# An antibody Fv against a YCII-related protein

An arginine on a strand of the target, a YCII-related domain-containing protein from Flavobacteriaceae, meets the starting antibody's CDR-H3 through both packing and hydrogen bonding. Around it lie aromatic and aliphatic side chains, a charged loop facing CDR-H2 and a helix facing CDR-L1.

Target: MRKLILLLLFPFLISAQDNAENKSQFVALYTVGNLWDKDKEPQNQPYFKEHSAFLSKLRKEETITLGARFSDTGMIVLKATDLQSAKALLHQDVAIQNGLFTVEVHPFLPFYRGCLE

Starting design: VH: QVQLVESGGGVVRPGRSLRLSCAASGFTFSDRGMNWVRQAPGKGLEWVAYIRADGKIKYYRDSVKGRFTISRDDSKNTLYLQMNSLRTEDTAVYYCARVFGEYYPPFPYPNALDVWGLGTTVTVSS VL: DIVMTQSPLSLSVTPGEPASISCRSSQSLVGYLDLNFLDWYLQKPGHSPQLLIYLASRRASGVPDRFSGSGSGTEYTLKISRVEAEDVGVYYCMQSVTYPFTFGQGTKLEIK

Predicted structure:
Amino acid sequence: MRKLILLLLFPFLISAQDNAENKSQFVALYTVGNLWDKDKEPQNQPYFKEHSAFLSKLRKEETITLGARFSDTGMIVLKATDLQSAKALLHQDVAIQNGLFTVEVHPFLPFYRGCLE
Amino acid sequence: QVQLVESGGGVVRPGRSLRLSCAASGFTFSDRGMNWVRQAPGKGLEWVAYIRADGKIKYYRDSVKGRFTISRDDSKNTLYLQMNSLRTEDTAVYYCARVFGEYYPPFPYPNALDVWGLGTTVTVSS
Amino acid sequence: DIVMTQSPLSLSVTPGEPASISCRSSQSLVGYLDLNFLDWYLQKPGHSPQLLIYLASRRASGVPDRFSGSGSGTEYTLKISRVEAEDVGVYYCMQSVTYPFTFGQGTKLEIK
């Protein structure tokens, strides 16, 4: 008995590109949560370092396309497949999980084009 | 018309005290962190002290710790620098300077100094 | 304390020509969100300082677009694409990543 009934082989999956082309933009709005201690500097809050690293990673991956703040609110614009995916991604942040910040996420549909310089 | 105007400078002998004031107008003073920055004659800029918008956090350069006290009175829109035990090396023009953004958590604001006063001169000489 | 070193300490520029000023820090100026906490100021003769650039590369309101900032980590550059007579003065970099905040020694820009 010799043989040869084995085969083989695996083709590549080539449809992975469709996920990248289906991404939309969302705005995420951060405000302080119940864990925030007004007597500490921001960088001394619990989970702030992890929060900073989380957003920095998403920025380096170009998932975050804009970051700003206004009044008591931090803001980012991010790419995701849908609203639930955007919320699920941002909820991986331990600062959100533990209540250092709260976050709202909304569809972001610009009606004027421009550059922030 | 955002404006910062310092006062209270003068000529004093070593060991004496002065109180500098900085009157703010044209913006919500209680929302901004404030700094004192000084410049000795013919020299560069030197940061002196900081006070957070809510007054709960203060920082000082080491050479003035224990001698200088930064404070604010939001009801008068005024920043102060109480300078005790003055030394000749404290001779400088003193500027008050406003932190760029409103102090609101959750994000730290840039600590850039976007508005400066005209300065008040302190001369400490024997 | 973070030592800030500017180069050159003085430069003389023909109007319309570019100028470049560098600022080096003894420690990294990278802070939260991987932002670069380096600001640039201009002190014109007889005046108080004015903010030009914050977070290494952001122009302050009202600053002409001929001013640009770049750099990261410990090395930063301010560029003026075409120097004008009103640009005369002393330029300072300042780190704002940790207290005490510290300035470079200043760079005096003059017109030839």

All structures here are models, and all effects on binding are predicted from them rather than measured. Numbering is sequential along each chain. Antibody residues are labelled heavy or light, and all others belong to the target. Each candidate is built on and compared with the template, the best design so far.

## CDR-H2 and the far side of CDR-H3

The first candidate is heavy Y59H + heavy Y109A. The former tyrosine only grazes E41, while the latter rests on R69. The predicted effect is positive, and this becomes the template. Heavy H59 packs against E41 and hydrogen bonds to it, although heavy R52 loses its salt bridge to that glutamate and heavy A109 hardly reaches R69. The compact, polar histidine may suit E41 better than tyrosine does, but either substitution could account for the gain.

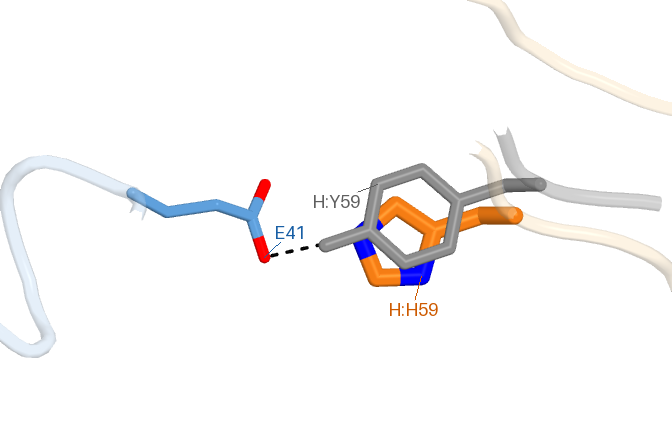
Heavy Y59H beside target E41, with the old side chain in gray, the new one in orange and the target in blue. The close-ups each come from a single predicted structure, whose polar contacts are dashed; a bond that most other predictions lack is treated as absent in the text.

Heavy H59Y + heavy P108F replaces that histidine at E41 and a proline lying against P42 and F48. The pair is predicted to be deleterious and is dropped. The hydrogen bond to E41 disappears as the heavy R52 salt bridge returns. Heavy F108 merely brushes R69, and heavy F107 loses its backbone hydrogen bond to that arginine, suggesting that the larger ring unsettles the loop in this setting.

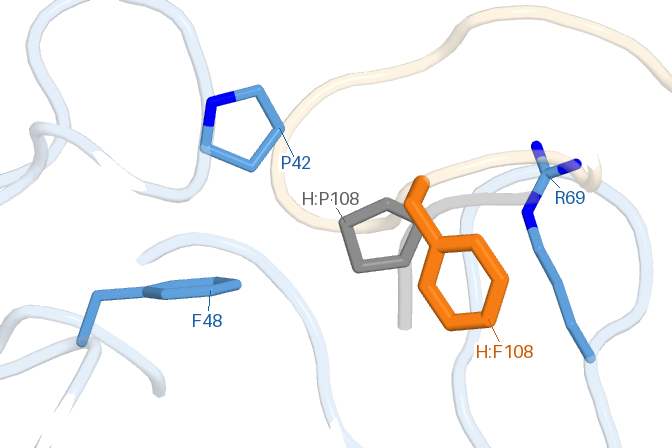
Heavy P108F with target P42, F48 and R69.

## The CDR-H3 tip and the target strands

In heavy F107H + light Y99H, the original phenylalanine sits among Y30, L55, R69, G74 and M75, and the tyrosine skims E41. The change is predicted to be neutral, so the template stays. Heavy H107 retains Y30, G74 and the backbone bond to R69, and adds a hydrogen bond to H51. Light H99 has no steady partner. The new polar contact may offset the reduced packing.

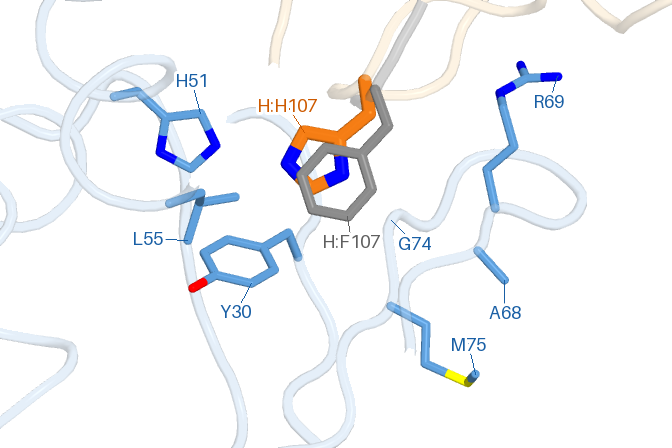
Heavy F107H among target Y30, H51, L55, R69 and G74.

Heavy K56D + heavy P105L + light D34F alters, respectively, a salt bridge to D39, packing on V32 and W36, and a residue that touches S56 and pairs with K60. The predicted effect is strongly negative, and none is kept. The complex cannot be modelled reliably, so the new contacts are unknown. Removing both charge pairs and placing an acid near D39 are plausible costs, as is the leucine's bulk.

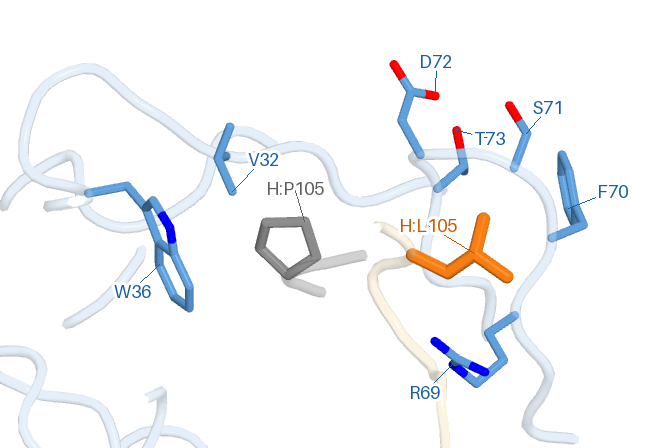
Heavy P105L laid onto the template's pose, near target V32, W36, D72 and T73.

Heavy P105A + heavy P108F + heavy A109P exchanges the proline on V32 and W36, the proline on P42 and F48, and the alanine just within reach of R69. This combination is predicted to be beneficial and becomes the template. Heavy A105 lies against D72 and T73, heavy F108 against P42 and F48, and heavy P109 against R69. The same phenylalanine found little to touch earlier, so relocating proline, which restricts the backbone, may shape the loop to accommodate it.

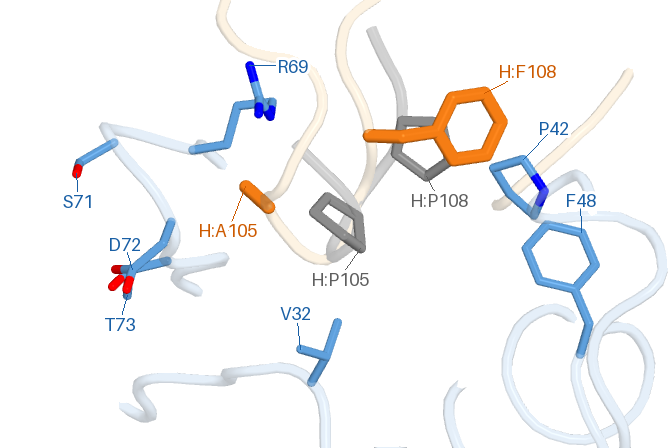
Heavy P105A + heavy P108F with target P42, F48, D72 and T73.

Next comes heavy R52I + heavy G101W + heavy P106S + light S57R. The original arginine hydrogen bonds to the backbone of K38 and K40, the glycine grazes R69, and the proline nestles among Y30, T31, V32, T73 and F101. Light S57 has no stable contact. The set is predicted to be strongly deleterious and is discarded. No dependable pose emerges, but isoleucine cannot reproduce the arginine's side-chain bonds, and serine probably offers too little nonpolar surface to replace the proline.

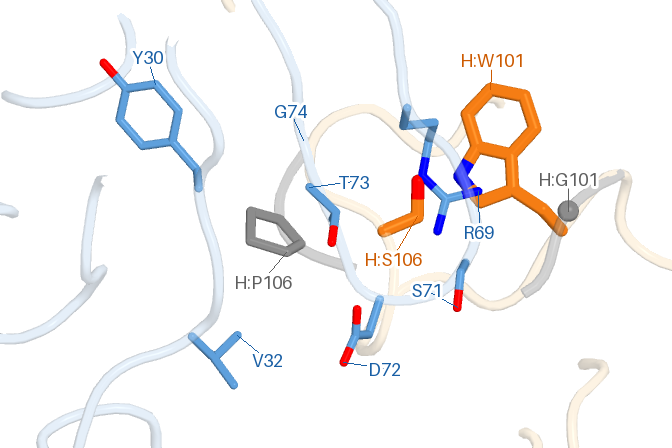
Heavy P106S + heavy G101W overlaid on the template's pose, with target Y30, V32, R69 and T73.

Heavy I57D + heavy P106Y + heavy P109D + light R58E changes that same proline, along with the residues that pack against E41, R69 and E117. Its predicted effect is strongly negative, leaving the template in place. The binding geometry is uncertain. New acids near E41 and E117 could be repelled, and tyrosine may be too large for the space around heavy P106.

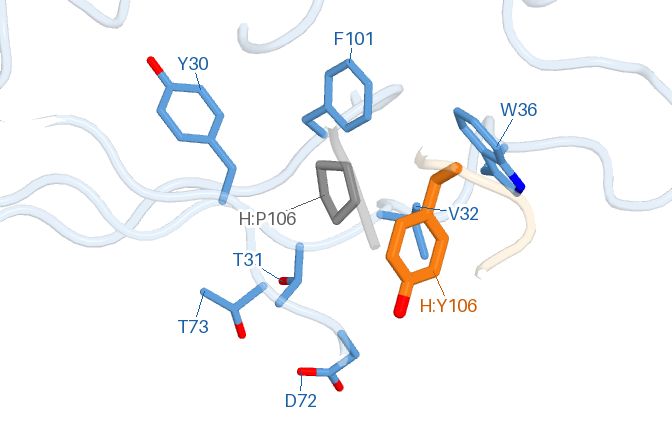
Heavy P106Y placed on the template's pose, among target Y30, T31, V32, T73 and F101.

## CDR-H3 and the light-chain loops

Heavy P106S + light Y32W + light L33H + light S57R involves the proline by Y30 and two residues on the target helix. Light Y32 lies along F48, H51 and S52, while light L33 touches S52 and L55 and makes a backbone hydrogen bond to S52. Light S57 is unengaged. The candidate is predicted to be deleterious and is not adopted. Heavy S106 touches V32 and bonds to the D72 backbone, light W32 meets Q43 and F48, light H33 loses steady contact, and light R57 skims E117. Backbone bonds from heavy R52 to K40 and heavy E102 to R69 also vanish. The serine's new bond probably cannot repay a looser fit on both strands and helix.

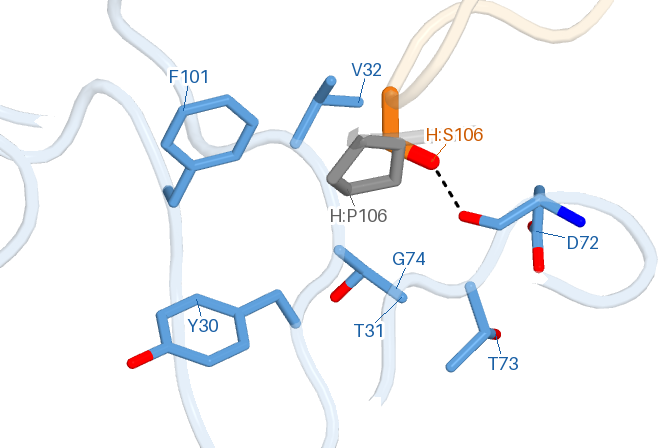
Heavy P106S with target Y30, V32, D72 and F101.

In heavy H59R + heavy Y103I + heavy P106L + light D34W, the outgoing histidine bonds to E41, the tyrosine brushes W36, K40 and R69, the proline sits by Y30 and F101, and the aspartate contacts S56 and K60. The predicted effect is strongly negative, and the template is retained. Without a trustworthy pose, the missing charge partner for K60 and crowding around heavy L106 are only possible explanations.

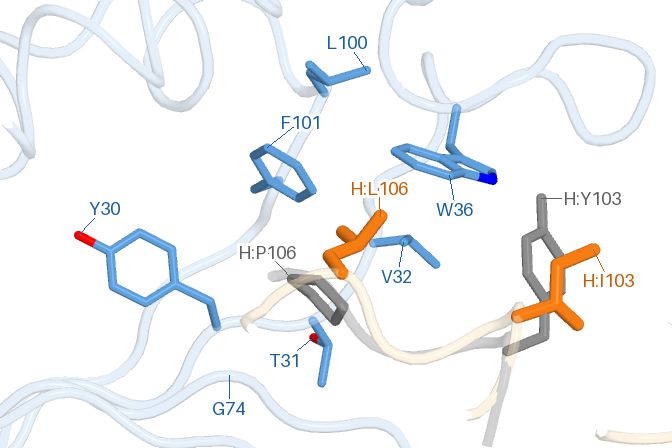
Heavy P106L + heavy Y103I superimposed on the template's pose, near target Y30, V32, W36 and F101.

Heavy A105L + light Y99F replaces the alanine against D72 and T73 and the tyrosine grazing E41. This pair is predicted to be strongly deleterious and is set aside. Heavy L105 makes only glancing contact with W36, R69 and D72, while light F99 grazes E41 as before. The leucine is therefore the likelier cause, perhaps because it cannot fit where alanine does.

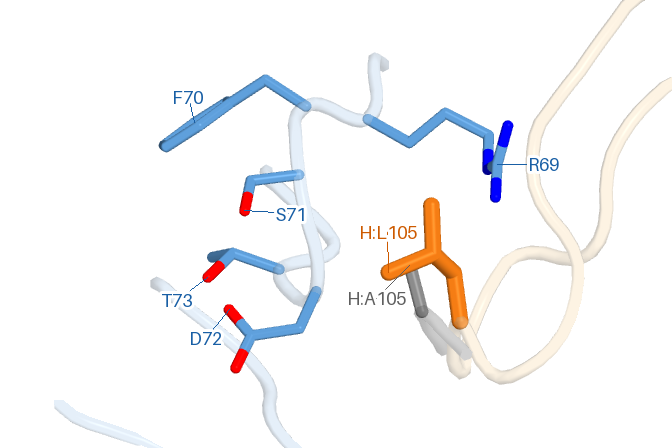
Heavy A105L beside target R69, D72 and T73.

Heavy F100L + heavy Y104P + light F37Y + light F101K changes residues with no steady target contact, apart from a faint touch between heavy Y104 and V32. Here the predicted effect is positive, and all four enter the template. Heavy P104 packs against V32, heavy E102 gains contact with S71, and heavy Y103 hydrogen bonds to W36. The proline may position its neighbours more favorably. The other three new residues remain off the target, so contacts do not reveal any part they play.

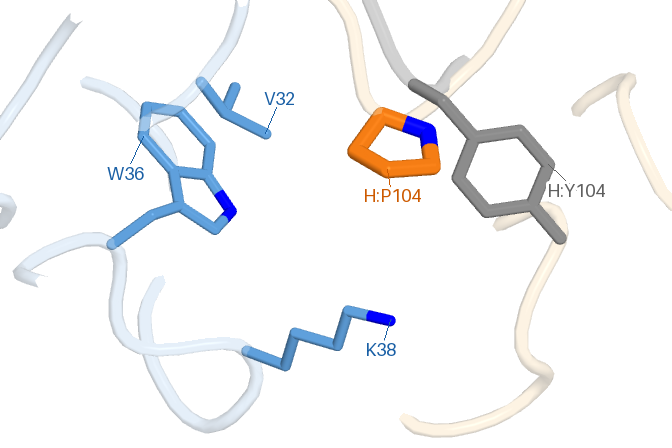
Heavy Y104P with target V32, W36 and K38.

In heavy D54I + heavy G101R + heavy P109V + light Y32M, the original aspartate skims K38, the glycine skims R69, and the proline rests on R69. The tyrosine lines the helix at F48, H51 and S52, now with a hydrogen bond to H51. The predicted effect is strongly negative, so none carries forward. Heavy I54 packs against K38, but heavy R101 scarcely meets R69, heavy V109 shifts to P42, and light M32 touches only Q43 and F48. CDR-H3 also loses packing at S71 and V32. A displaced loop and the missing H51 bond may both contribute.

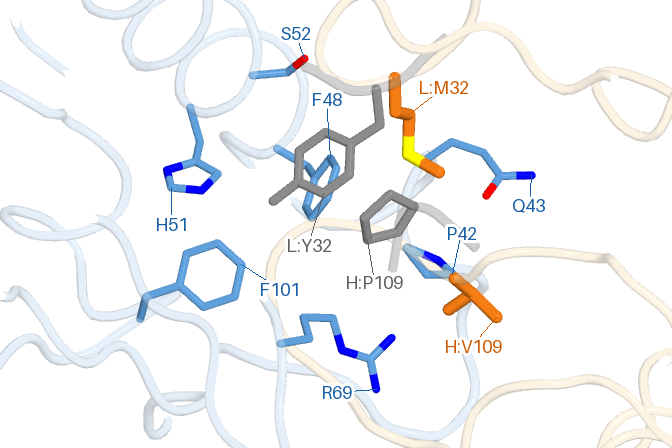
Light Y32M + heavy P109V with target P42, Q43, F48, H51 and R69.

## The nonpolar centre and its polar rim

Heavy P106H + light D34S replaces the proline against Y30, T31, T73 and F101 and the aspartate paired with K60. Together they are predicted to be strongly deleterious, and the template stands. Heavy H106 contacts V32, W36 and F101, while heavy Y103, heavy P104 and heavy A105 lose their holds on W36, V32 and D72. Light S34 hydrogen bonds to S56. The histidine seems to displace its neighbours, and a neutral hydrogen bond may not make up for the salt bridge.

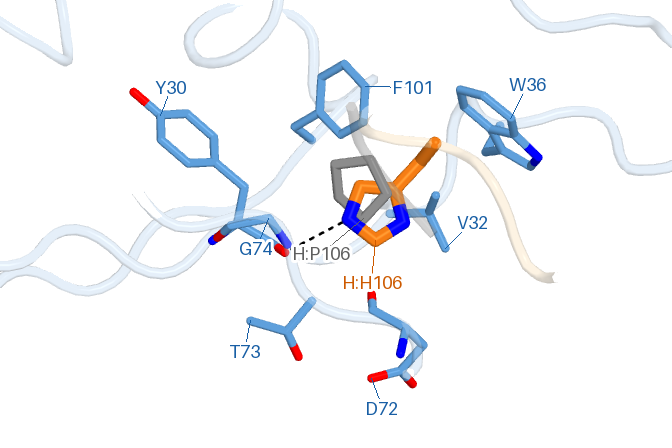
Heavy P106H among target Y30, V32, W36 and F101.

Heavy K56H + heavy E102Y + heavy F107Y alters the lysine paired with D39, the glutamate contacting R69 and S71, and the phenylalanine surrounded by Y30, L55, R69, G74, M75 and I76. A strongly negative predicted effect rules it out. Heavy H56 hydrogen bonds to D39 in place of the salt bridge, and heavy Y102 keeps only the backbone bond to R69. Heavy Y107 loses Y30, M75, I76 and its own backbone bond, and the loop's contacts with W36, V32 and D72 slip again. Since histidine appeared tolerable at heavy 107, tyrosine's added length is a likelier problem than polarity alone.

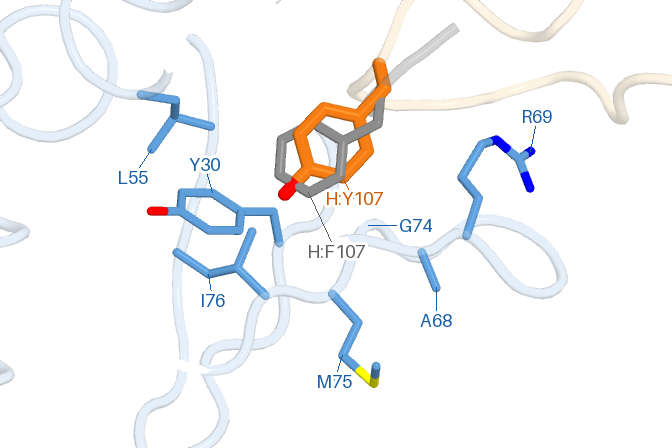
Heavy F107Y with target Y30, L55, R69, M75 and I76.

Heavy Y103V + heavy P109Y exchanges the tyrosine bonded to W36 and the proline on R69. The pair is predicted to be deleterious and is not kept. Heavy V103 only brushes R69, and heavy Y109 takes over P42 from heavy F108. That phenylalanine moves onto R69, where heavy F107 loses packing. Heavy E102 gains a bond to the S71 backbone, apparently too little to offset the rearrangement and the lost W36 bond.

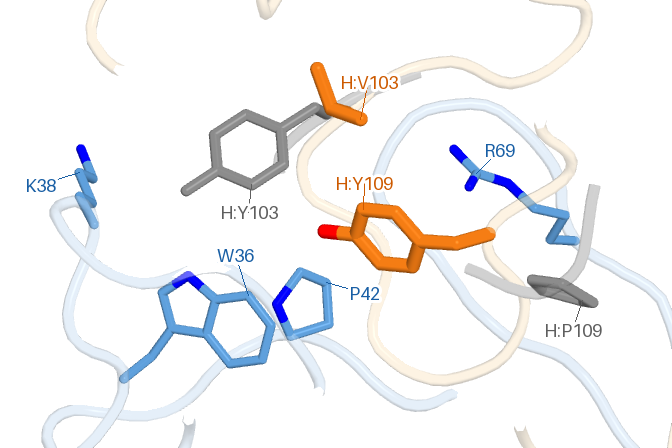
Heavy P109Y + heavy Y103V near target W36, P42 and R69.

## The whole interface

The best design carries heavy Y59H + heavy F100L + heavy Y104P + heavy P105A + heavy P108F + heavy Y109P + light F37Y + light F101K. Its interface is modelled with confidence, and the predicted effect relative to the start is strongly positive.

Final design: VH: QVQLVESGGGVVRPGRSLRLSCAASGFTFSDRGMNWVRQAPGKGLEWVAYIRADGKIKHYRDSVKGRFTISRDDSKNTLYLQMNSLRTEDTAVYYCARVLGEYPAPFFPPNALDVWGLGTTVTVSS VL: DIVMTQSPLSLSVTPGEPASISCRSSQSLVGYLDLNYLDWYLQKPGHSPQLLIYLASRRASGVPDRFSGSGSGTEYTLKISRVEAEDVGVYYCMQSVTYPKTFGQGTKLEIK

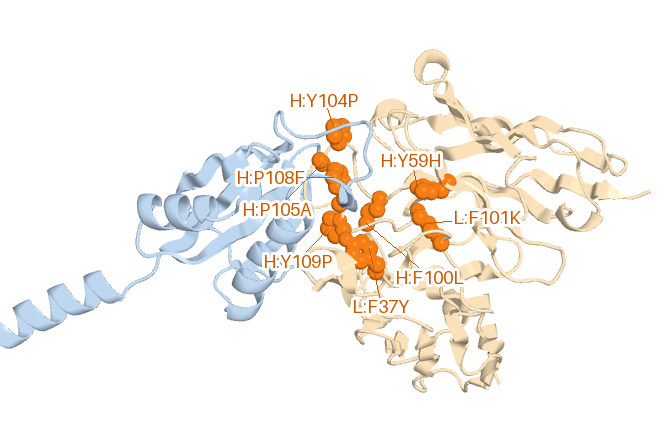
The final complex, with the target in pale blue, the antibody in pale orange and side chains that differ from the start as orange spheres.

The predictions favor a closely fitted CDR-H3, although substitutions always came in groups and individual preferences are inferred. Compact residues suit the tip: heavy P104 on V32, heavy A105 on D72, and heavy P106 among Y30, T31, T73 and F101. Heavy F107 supplies a ring for the patch around Y30, L55 and M75, where histidine may also serve. Heavy F108 covers P42, accompanied by heavy P109 on R69, and both heavy E102 and heavy F107 make backbone hydrogen bonds to R69.

Around this centre, the models favor matched polar partners: heavy R52 for the K38 and K40 backbone, basic heavy K56 for D39, heavy H59 for E41, heavy Y103 for W36, acidic light D34 for K60, and light R58 near E117. Aromatic light Y32 and aliphatic light L33 hold the helix. The predictions argue against leucine at heavy 105, replacing heavy P106, tyrosine at heavy 107 or heavy 109, stripping away the helix contacts or salt bridges, and placing acids opposite D39, E41 or E117.